# Nanobody Design Against an MmyB-like Regulator

The target is the MmyB-like transcription regulator ligand binding domain-containing protein from Actinomycetes.

Target sequence: MLRREPMLSSRVLVWQEMQGLSDEEVLTVIPSYHPIWRDADPEVIVFANTSAAHGNFRAWARITVLADHALRESGRATVDRQVLGWVFSRLGGEP

Starting nanobody, numbered sequentially along the chain: EVQLLESGGGLVQPGGSLRLSCAASGFTFKYYYMSWVRQAPGKGPEWVSGINFHGGEAYYADSVQGRFTISRDNSKNTLYLQMNSLRAEDTAVYYCARNNGLRIVRDARGDGLYSRGQGTLVTVSS

Folding the sequences together gives this model.
């Protein structure tokens, strides 16, 4: 039986989690995950992925919490490079 | 620098068709939603159509739904608008516009919401 796809599907899921989301995948997934990203320049999202999150969704969730907080505290409308700079400084203190 | 160059405008009779093209450069075209915006003589700009970054979802103003088709070719960095069943009220300068976020914004007046080209004139007249 060629229904070994469940094991291949599990292996594919593990490979995706280990390799993380690609830049194109983050542009689809991340704005759907949280609306603070929908008005951000796509290049800012890609930069956050290549510089910090590396496709890891747990990392993206943490980045999102910090960015959302920064927007609320600053009154800024969208996540930009300046907001990310603050977020990145906060990431350095948390394993 | 964002560069958008529209072409394909011209004079056409009512009921006719035109296909507009937009050559994009200076940015990573496949990351951005794209739109067509038009401005009729003496009127404000009007959002016409938009398309998501991979081309899988297309959006239209009610005034053009069913007559216009937006498409893109990410391998050629080109946006298209097929305009069929043209009417006199479609007469306008048509602008290719890059959406600056990951969604369609139907407010064509927003200065920071789009980057747009010089436009191409479409005249629908007998």
């Amino acid at each position: 039986m060629l229904r070994r796809e469940p094991m291949l599907s599990s292996r594919v899921l593990v490979w995706q989690e280990m390799q993380g989301l690609s830049d194109e995948e983050v542009l689809t997934v991340i704005p759907s995950y949280h609306p603070i990203w929908r008005d951000a320049d796509p290049e800012v999202i890609v930069f956050a992925n290549t510089s910090a999150a590396h496709g890891n969704f747990r990392a993206w969730a943490r980045i999102t919490v910090l960015a959302d907080h920064a927007l609320r505290e600053s009154g800024r409308a969208t996540v930009d490079r300046q907001v990310l700079g603050w977020v990145f400084s906060r990431l350095g203190g948390e394993p | 620098e964002v560069q958008l160059l529209e072409s394909g405008g011209g004079l056409v009779q009512p009921g006719g068709s035109l296909r507009l093209s937009c050559a994009a450069s200076g940015f990573t075209f496949k990351y951005y939603y794209m739109s067509w915006v038009r401005q009729a003589p003496g009127k404000g700009p009007e959002w016409v159509s938009g398309i998501n970054f991979h081309g899988g979802e297309a959006y239209y103003a009610d005034s053009v739904q069913g007559r216009f088709t937006i498409s893109r070719d990410n391998s050629k960095n080109t946006l298209y608008l097929q305009m069929n069943s043209l009417r006199a009220e479609d007469t306008a300068v048509y602008y290719c516009a890059r959406n600056n976020g990951l969604r369609i914004v139907r407010d064509a007046r927003g200065d920071g919401l789009y980057s747009r080209g010089q436009g191409t004139l479409v005249t629908v007249s007998s």

All structures and shifts in binding described here are computed predictions, unconfirmed by experiment.

## 1. I104P

With the starting nanobody as our template, might the I104P mutant bind the target more poorly?

Prediction: No; binding should be similar. Neither isoleucine nor proline makes lasting target contact from this CDR3 position. We keep the template.

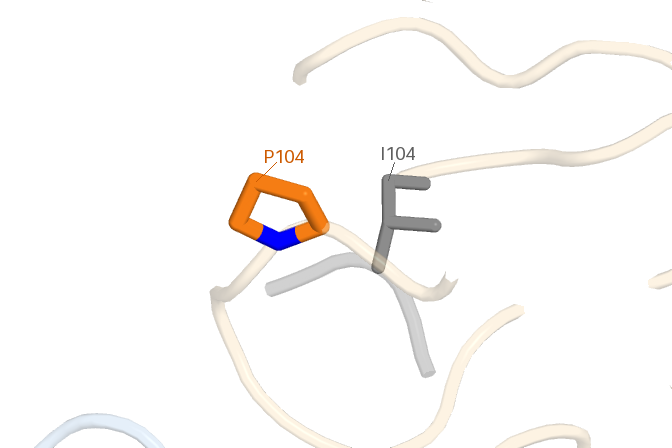
I104P, with the old side chain gray and the new orange; target residues, blue elsewhere, are too distant to appear. Each close-up shows one of several predicted models, with close polar atoms joined by dashes; the text counts only contacts that most of the models share.

## 2. K30T, Y32L, N100M

Would this mutant bind less well than the template?

Prediction: Yes, far less well. In the template's CDR1, Lys30 forms a salt bridge with target Glu24, while Tyr32 hydrogen-bonds to target Asp41 and lies against Asp41, Pro42 and Glu43. CDR3's Asn100 only grazes the target. The mutant cannot be placed reliably; losing the charge and the phenolic ring may contribute.

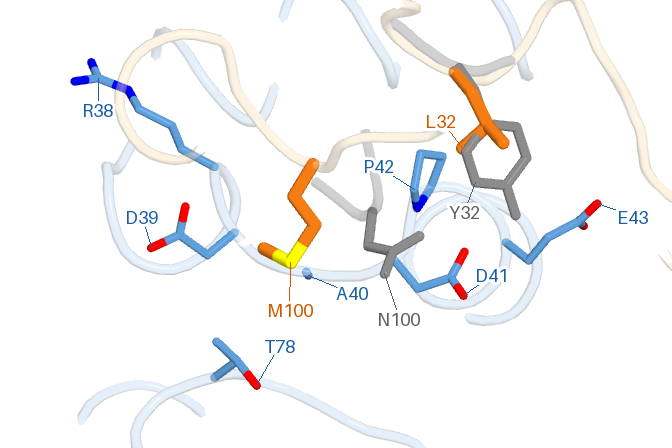
Y32L and N100M, overlaid on the template's pose, near target Arg38 through Glu43.

## 3. F53W, N100L

Would F53W with N100L likely compromise the binder's hold?

Prediction: Yes, the hold likely weakens. In CDR2, Phe53 rests against target Leu27 and Thr28; the larger tryptophan meets Glu24 and Leu27 instead. Binder position 100 remains peripheral. Either change could be responsible.

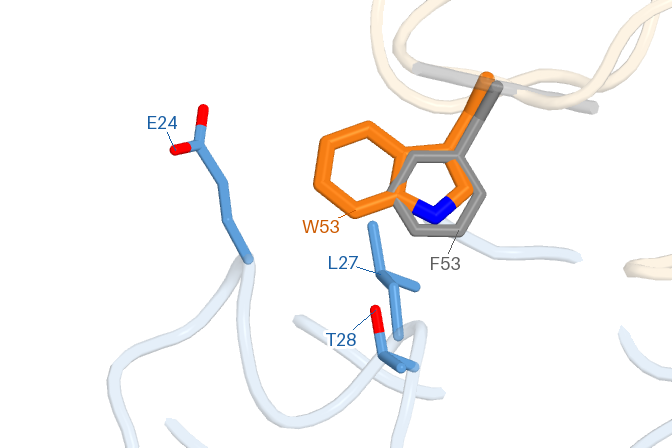
F53W beside target Glu24, Leu27 and Thr28.

## 4. Y32R, G101L

Might we expect poorer binding from Y32R with G101L?

Prediction: Yes, far poorer. No dependable complex emerges. Arginine replaces the ring lying over target Pro42, and leucine adds bulk where CDR3's Gly101 skims target Arg38 through Ala40, perhaps crowding the loop.

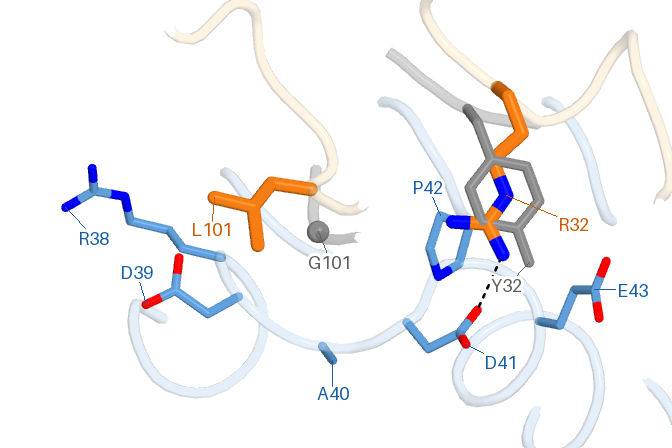
Y32R and G101L beside target Arg38 through Glu43.

## 5. R103G

Would the R103G mutant bind less well than the template?

Prediction: Yes, far less well. CDR3's Arg103 leans on target Arg38 and forms a salt bridge with Asp39. With glycine, the binder finds no convincing position, suggesting that this side chain anchors the loop.

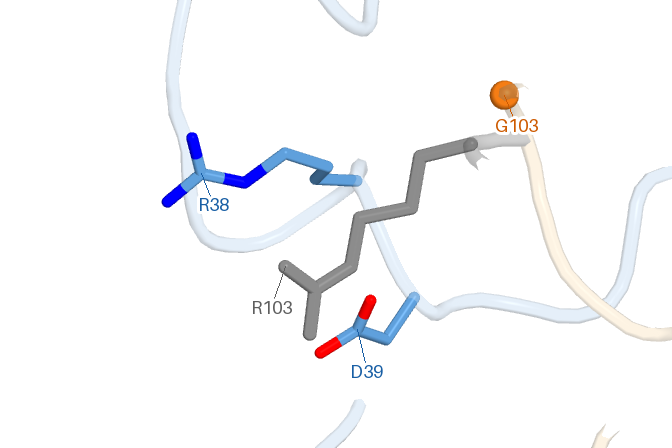
R103G beside target Arg38 and Asp39.

## 6. T28H, R103H

Would T28H with R103H likely loosen the hold?

Prediction: Unlikely; it probably stays about the same. CDR1's His28 hydrogen-bonds to target Glu43, as threonine does. Binder His103 lies against target Arg38 and Asp39 and hydrogen-bonds to the latter, so the salt bridge seems replaceable. Binder Tyr32 loses its packing against Glu43. The template stands.

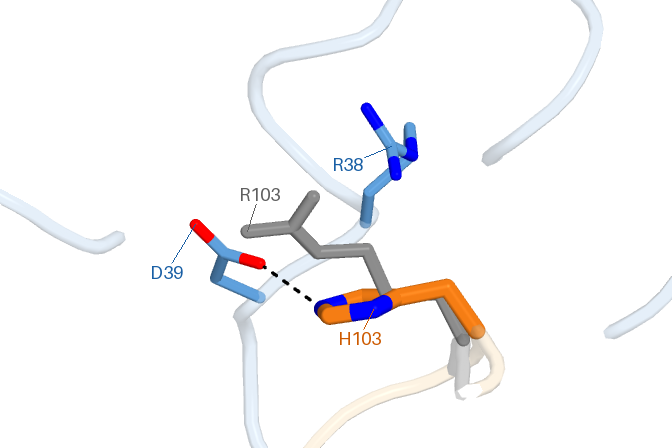
R103H beside target Arg38 and Asp39.

## 7. Y32N, F53L, L102V

Might these changes together make binding poorer?

Prediction: Yes, much poorer binding is expected. Binder Leu53 keeps target Leu27 but loses Thr28. CDR3's Val102 preserves leucine's contacts with target Leu27, Pro31 and Pro42, and its backbone hydrogen bond to Arg38. Binder Asn32 loses the Asp41 bond and merely brushes Pro42, making Y32N the leading suspect, though it is not isolated.

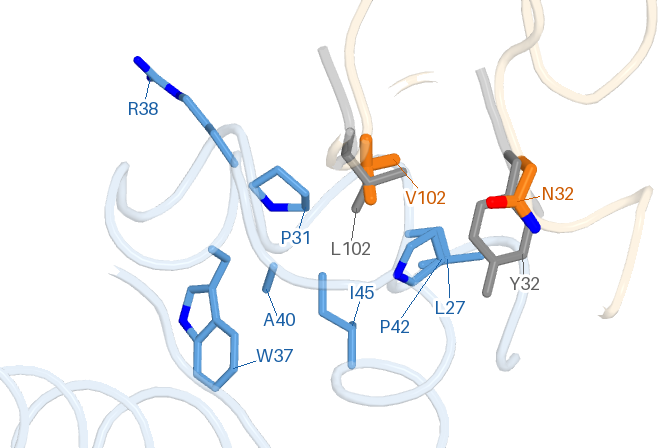
L102V and Y32N, with target Leu27, Pro31, Arg38 and Pro42.

## 8. R103N

Would the R103N mutant bind less well than the template?

Prediction: Yes, far less well. The bound arrangement becomes uncertain. Asparagine is polar, but probably too short to cover target Arg38 and reach Asp39 as arginine and histidine do.

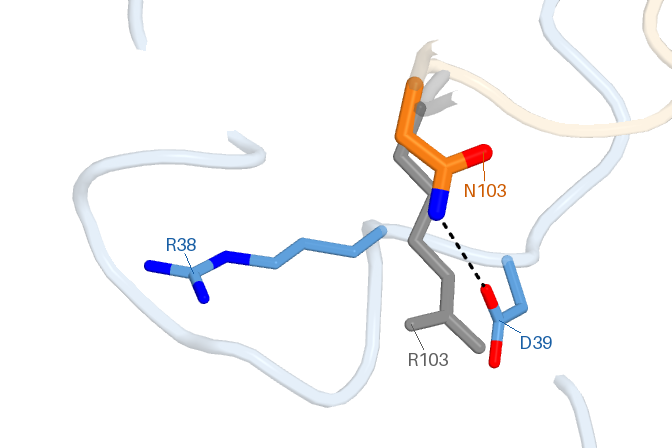
R103N beside target Arg38 and Asp39.

## 9. F53H, N99A, G112D

Would this combination likely compromise the hold?

Prediction: Yes, probably severely. No trustworthy placement results. Histidine may suit target Leu27 less than the more hydrophobic phenylalanine does. CDR3's Asn99 and Gly112 lack persistent target contacts, but changing them could alter the loop's shape.

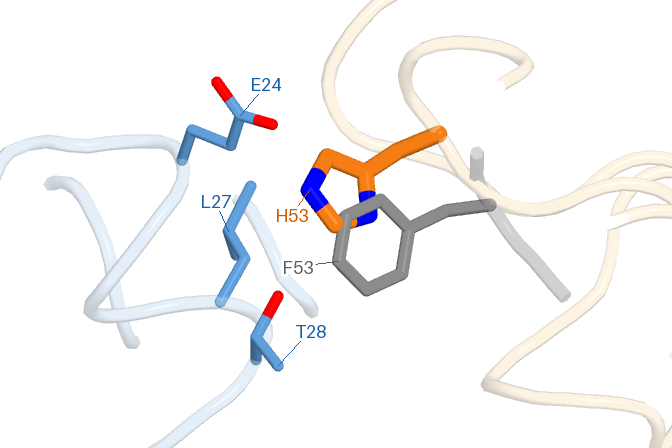
F53H beside target Glu24, Leu27 and Thr28.

## 10. T28H, Y32T

Might T28H with Y32T be expected to bind more poorly?

Prediction: Yes, far more poorly. The mutant has no reliable binding position. Since T28H is tolerated in mutant 6, suspicion falls on Y32T: little threonine probably cannot match tyrosine's reach across target Asp41 through Glu43.

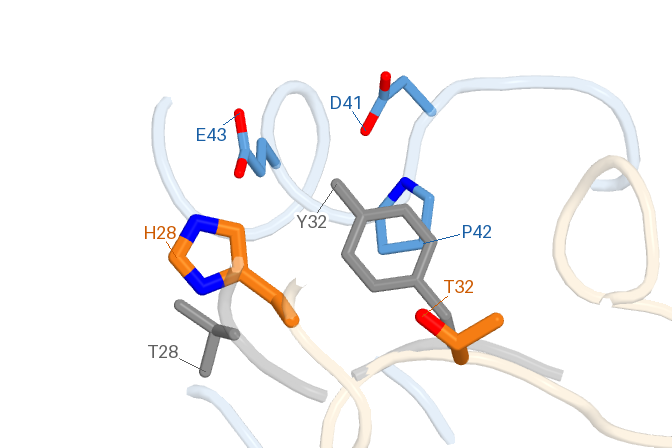
Y32T and T28H beside target Asp41, Pro42 and Glu43.

## 11. Y31F, R103Y

Would Y31F with R103Y bind less well than the template?

Prediction: Yes, far less well. CDR1's Tyr31 nestles against target Leu27, Glu43 and Val46. Phenylalanine removes its hydroxyl, while R103Y removes the charge paired with target Asp39. With no credible complex, we cannot say which matters more.

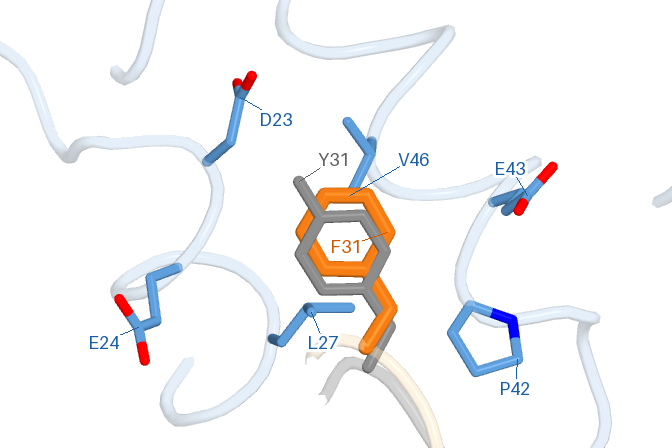
Y31F near target Leu27, Glu43 and Val46.

## 12. Y31E, L102I

Would Y31E with L102I likely weaken the hold?

Prediction: Yes, probably greatly. The mutant's placement is unresolved. Glutamate would put negative charge near target Glu43 and remove a ring from Leu27 and Val46. Isoleucine would branch beside the binder backbone that bonds to target Arg38. Either could hurt.

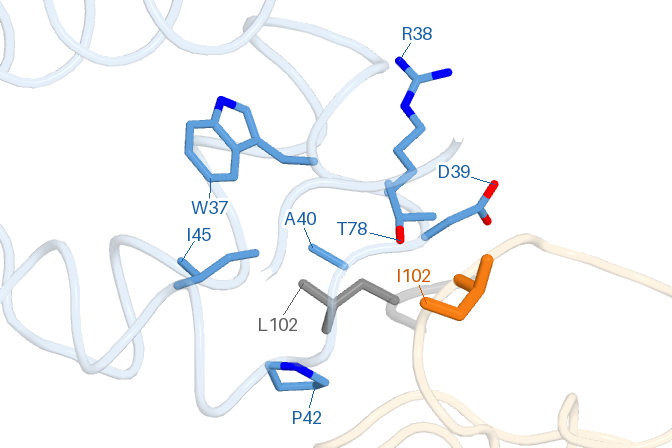
L102I, overlaid on the template's pose, near target Trp37, Arg38, Ala40 and Pro42.

## 13. L102A, L113S

Might L102A with L113S bind more poorly?

Prediction: No; it should bind better. Binder Ala102 gives up target Leu27 and Pro42, keeps Pro31 and the Arg38 backbone bond, and adds a backbone hydrogen bond to Ala40. A smaller side chain may let the loop settle closer. Binder Phe53 also gains contact with target Glu24. CDR3 position 113 has no stable contact before or after, but could contribute indirectly. This mutant becomes the template.

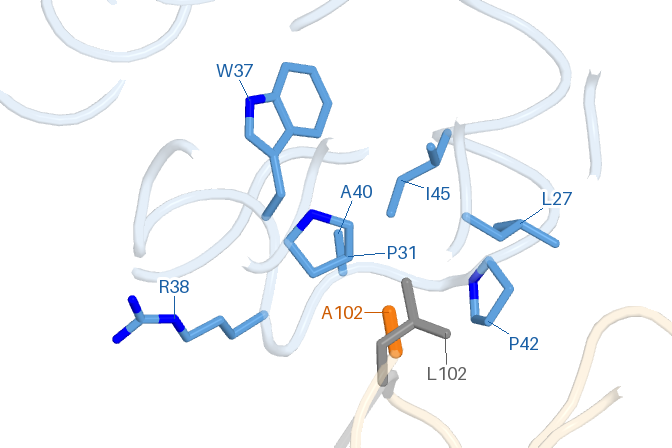
L102A among target Leu27, Pro31, Arg38, Ala40 and Pro42.

## 14. D111G

Would the D111G mutant bind less well than the new template?

Prediction: No, about as well. Neither residue at this CDR3 position engages the target consistently. We keep Asp111.

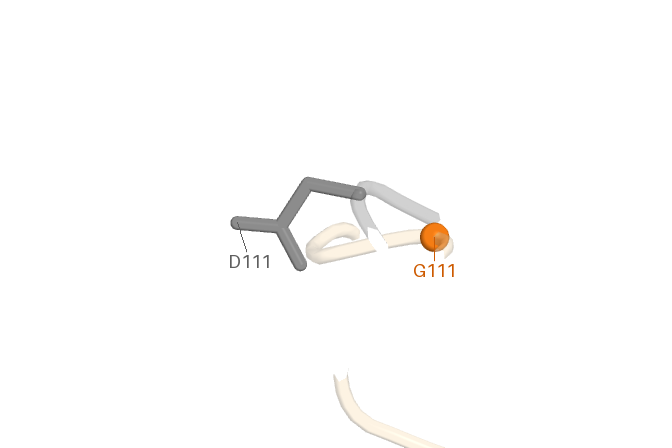
D111G, with no target residue near enough to show.

## 15. F53L, R103W, G112D

Would these changes likely compromise the hold?

Prediction: Unlikely; the hold would probably tighten. Binder Trp103 gives up the salt bridge to target Asp39, but spreads across Pro31, Ser32 and Arg38 and gains a backbone hydrogen bond to Arg38. Its broad ring may repay the lost charge, though the changes are not separated. Binder Leu53 keeps target Leu27 and loses Glu24; Asp112, like glycine, finds no lasting partner. All three changes enter the template.

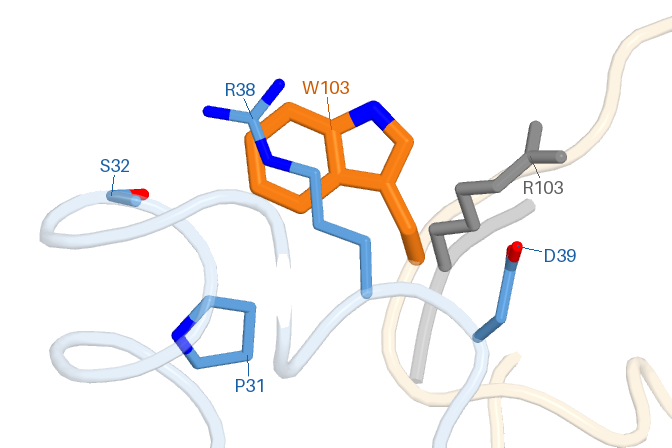
R103W beside target Pro31, Ser32, Arg38 and Asp39.

## 16. I104P

Might I104P make binding poorer on this template?

Prediction: No; it should bind better. Position 104 still makes no sustained target contact, and binder Trp103 loses its backbone bond to target Arg38, so contacts do not explain the gain. Proline, neutral in mutant 1, may stiffen the altered loop usefully. It joins the template.

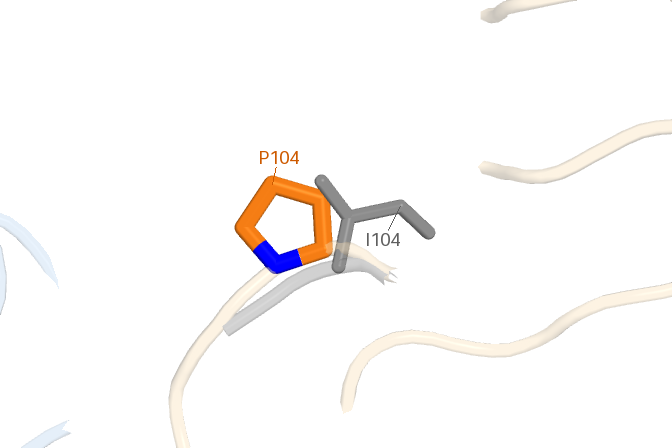
I104P, with no target residue near enough to show.

## 17. L53H, A102G, W103R

Would this mutant bind less well than the template?

Prediction: Yes, far less well. Binder His53 keeps target Leu27, adds packing against Thr28, and hydrogen-bonds to Thr28 and the Glu24 backbone. However, binder Gly102 loses the backbone bond to target Arg38, keeping that to Ala40. Binder Arg103 loses Pro31 and Ser32 and sits against the like-charged Arg38 without regaining its salt bridge. These CDR3 costs plausibly outweigh the new bonds, and the template stands.

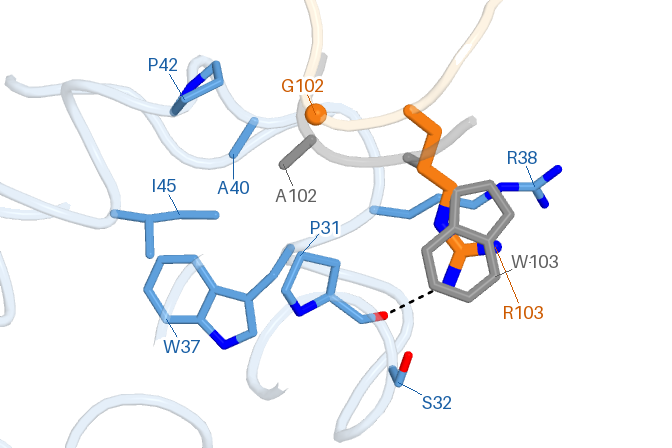
A102G and W103R near target Pro31, Ser32, Arg38 and Ala40.

## What the target wants

The best design is mutant 16, carrying F53L, L102A, R103W, I104P, G112D and L113S. Its interface is confidently modelled, and it is predicted to bind far better than the starting nanobody.

Final sequence: EVQLLESGGGLVQPGGSLRLSCAASGFTFKYYYMSWVRQAPGKGPEWVSGINLHGGEAYYADSVQGRFTISRDNSKNTLYLQMNSLRAEDTAVYYCARNNGAWPVRDARGDDSYSRGQGTLVTVSS

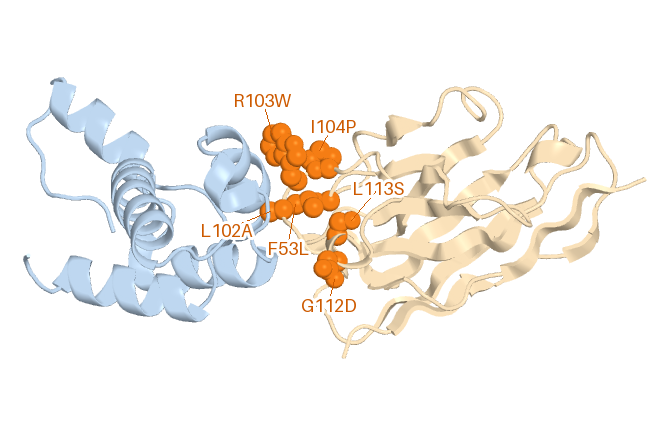
The final complex, with the target pale blue, the binder pale orange and changed side chains as orange spheres.

The predictions favor keeping CDR1's match to the target's acidic surface: a hydrogen-bonding residue at 28 for Glu43, lysine at 30 for Glu24, tyrosine at 31 over Leu27 and Val46, and tyrosine at 32 for Asp41 and Pro42. Every mutant replacing Lys30 or either tyrosine fares far worse, though always alongside other changes. In CDR2, they favor a moderate hydrophobe at 53, leucine or phenylalanine, against target Leu27.

In CDR3, they favor alanine at 102, its backbone paired with target Arg38 and Ala40, and tryptophan at 103 across Pro31, Ser32 and Arg38. Proline at 104 helps in that setting. They disfavor glycine or asparagine at 103, and suggest avoiding a positive charge beside target Arg38 unless it has an acidic partner.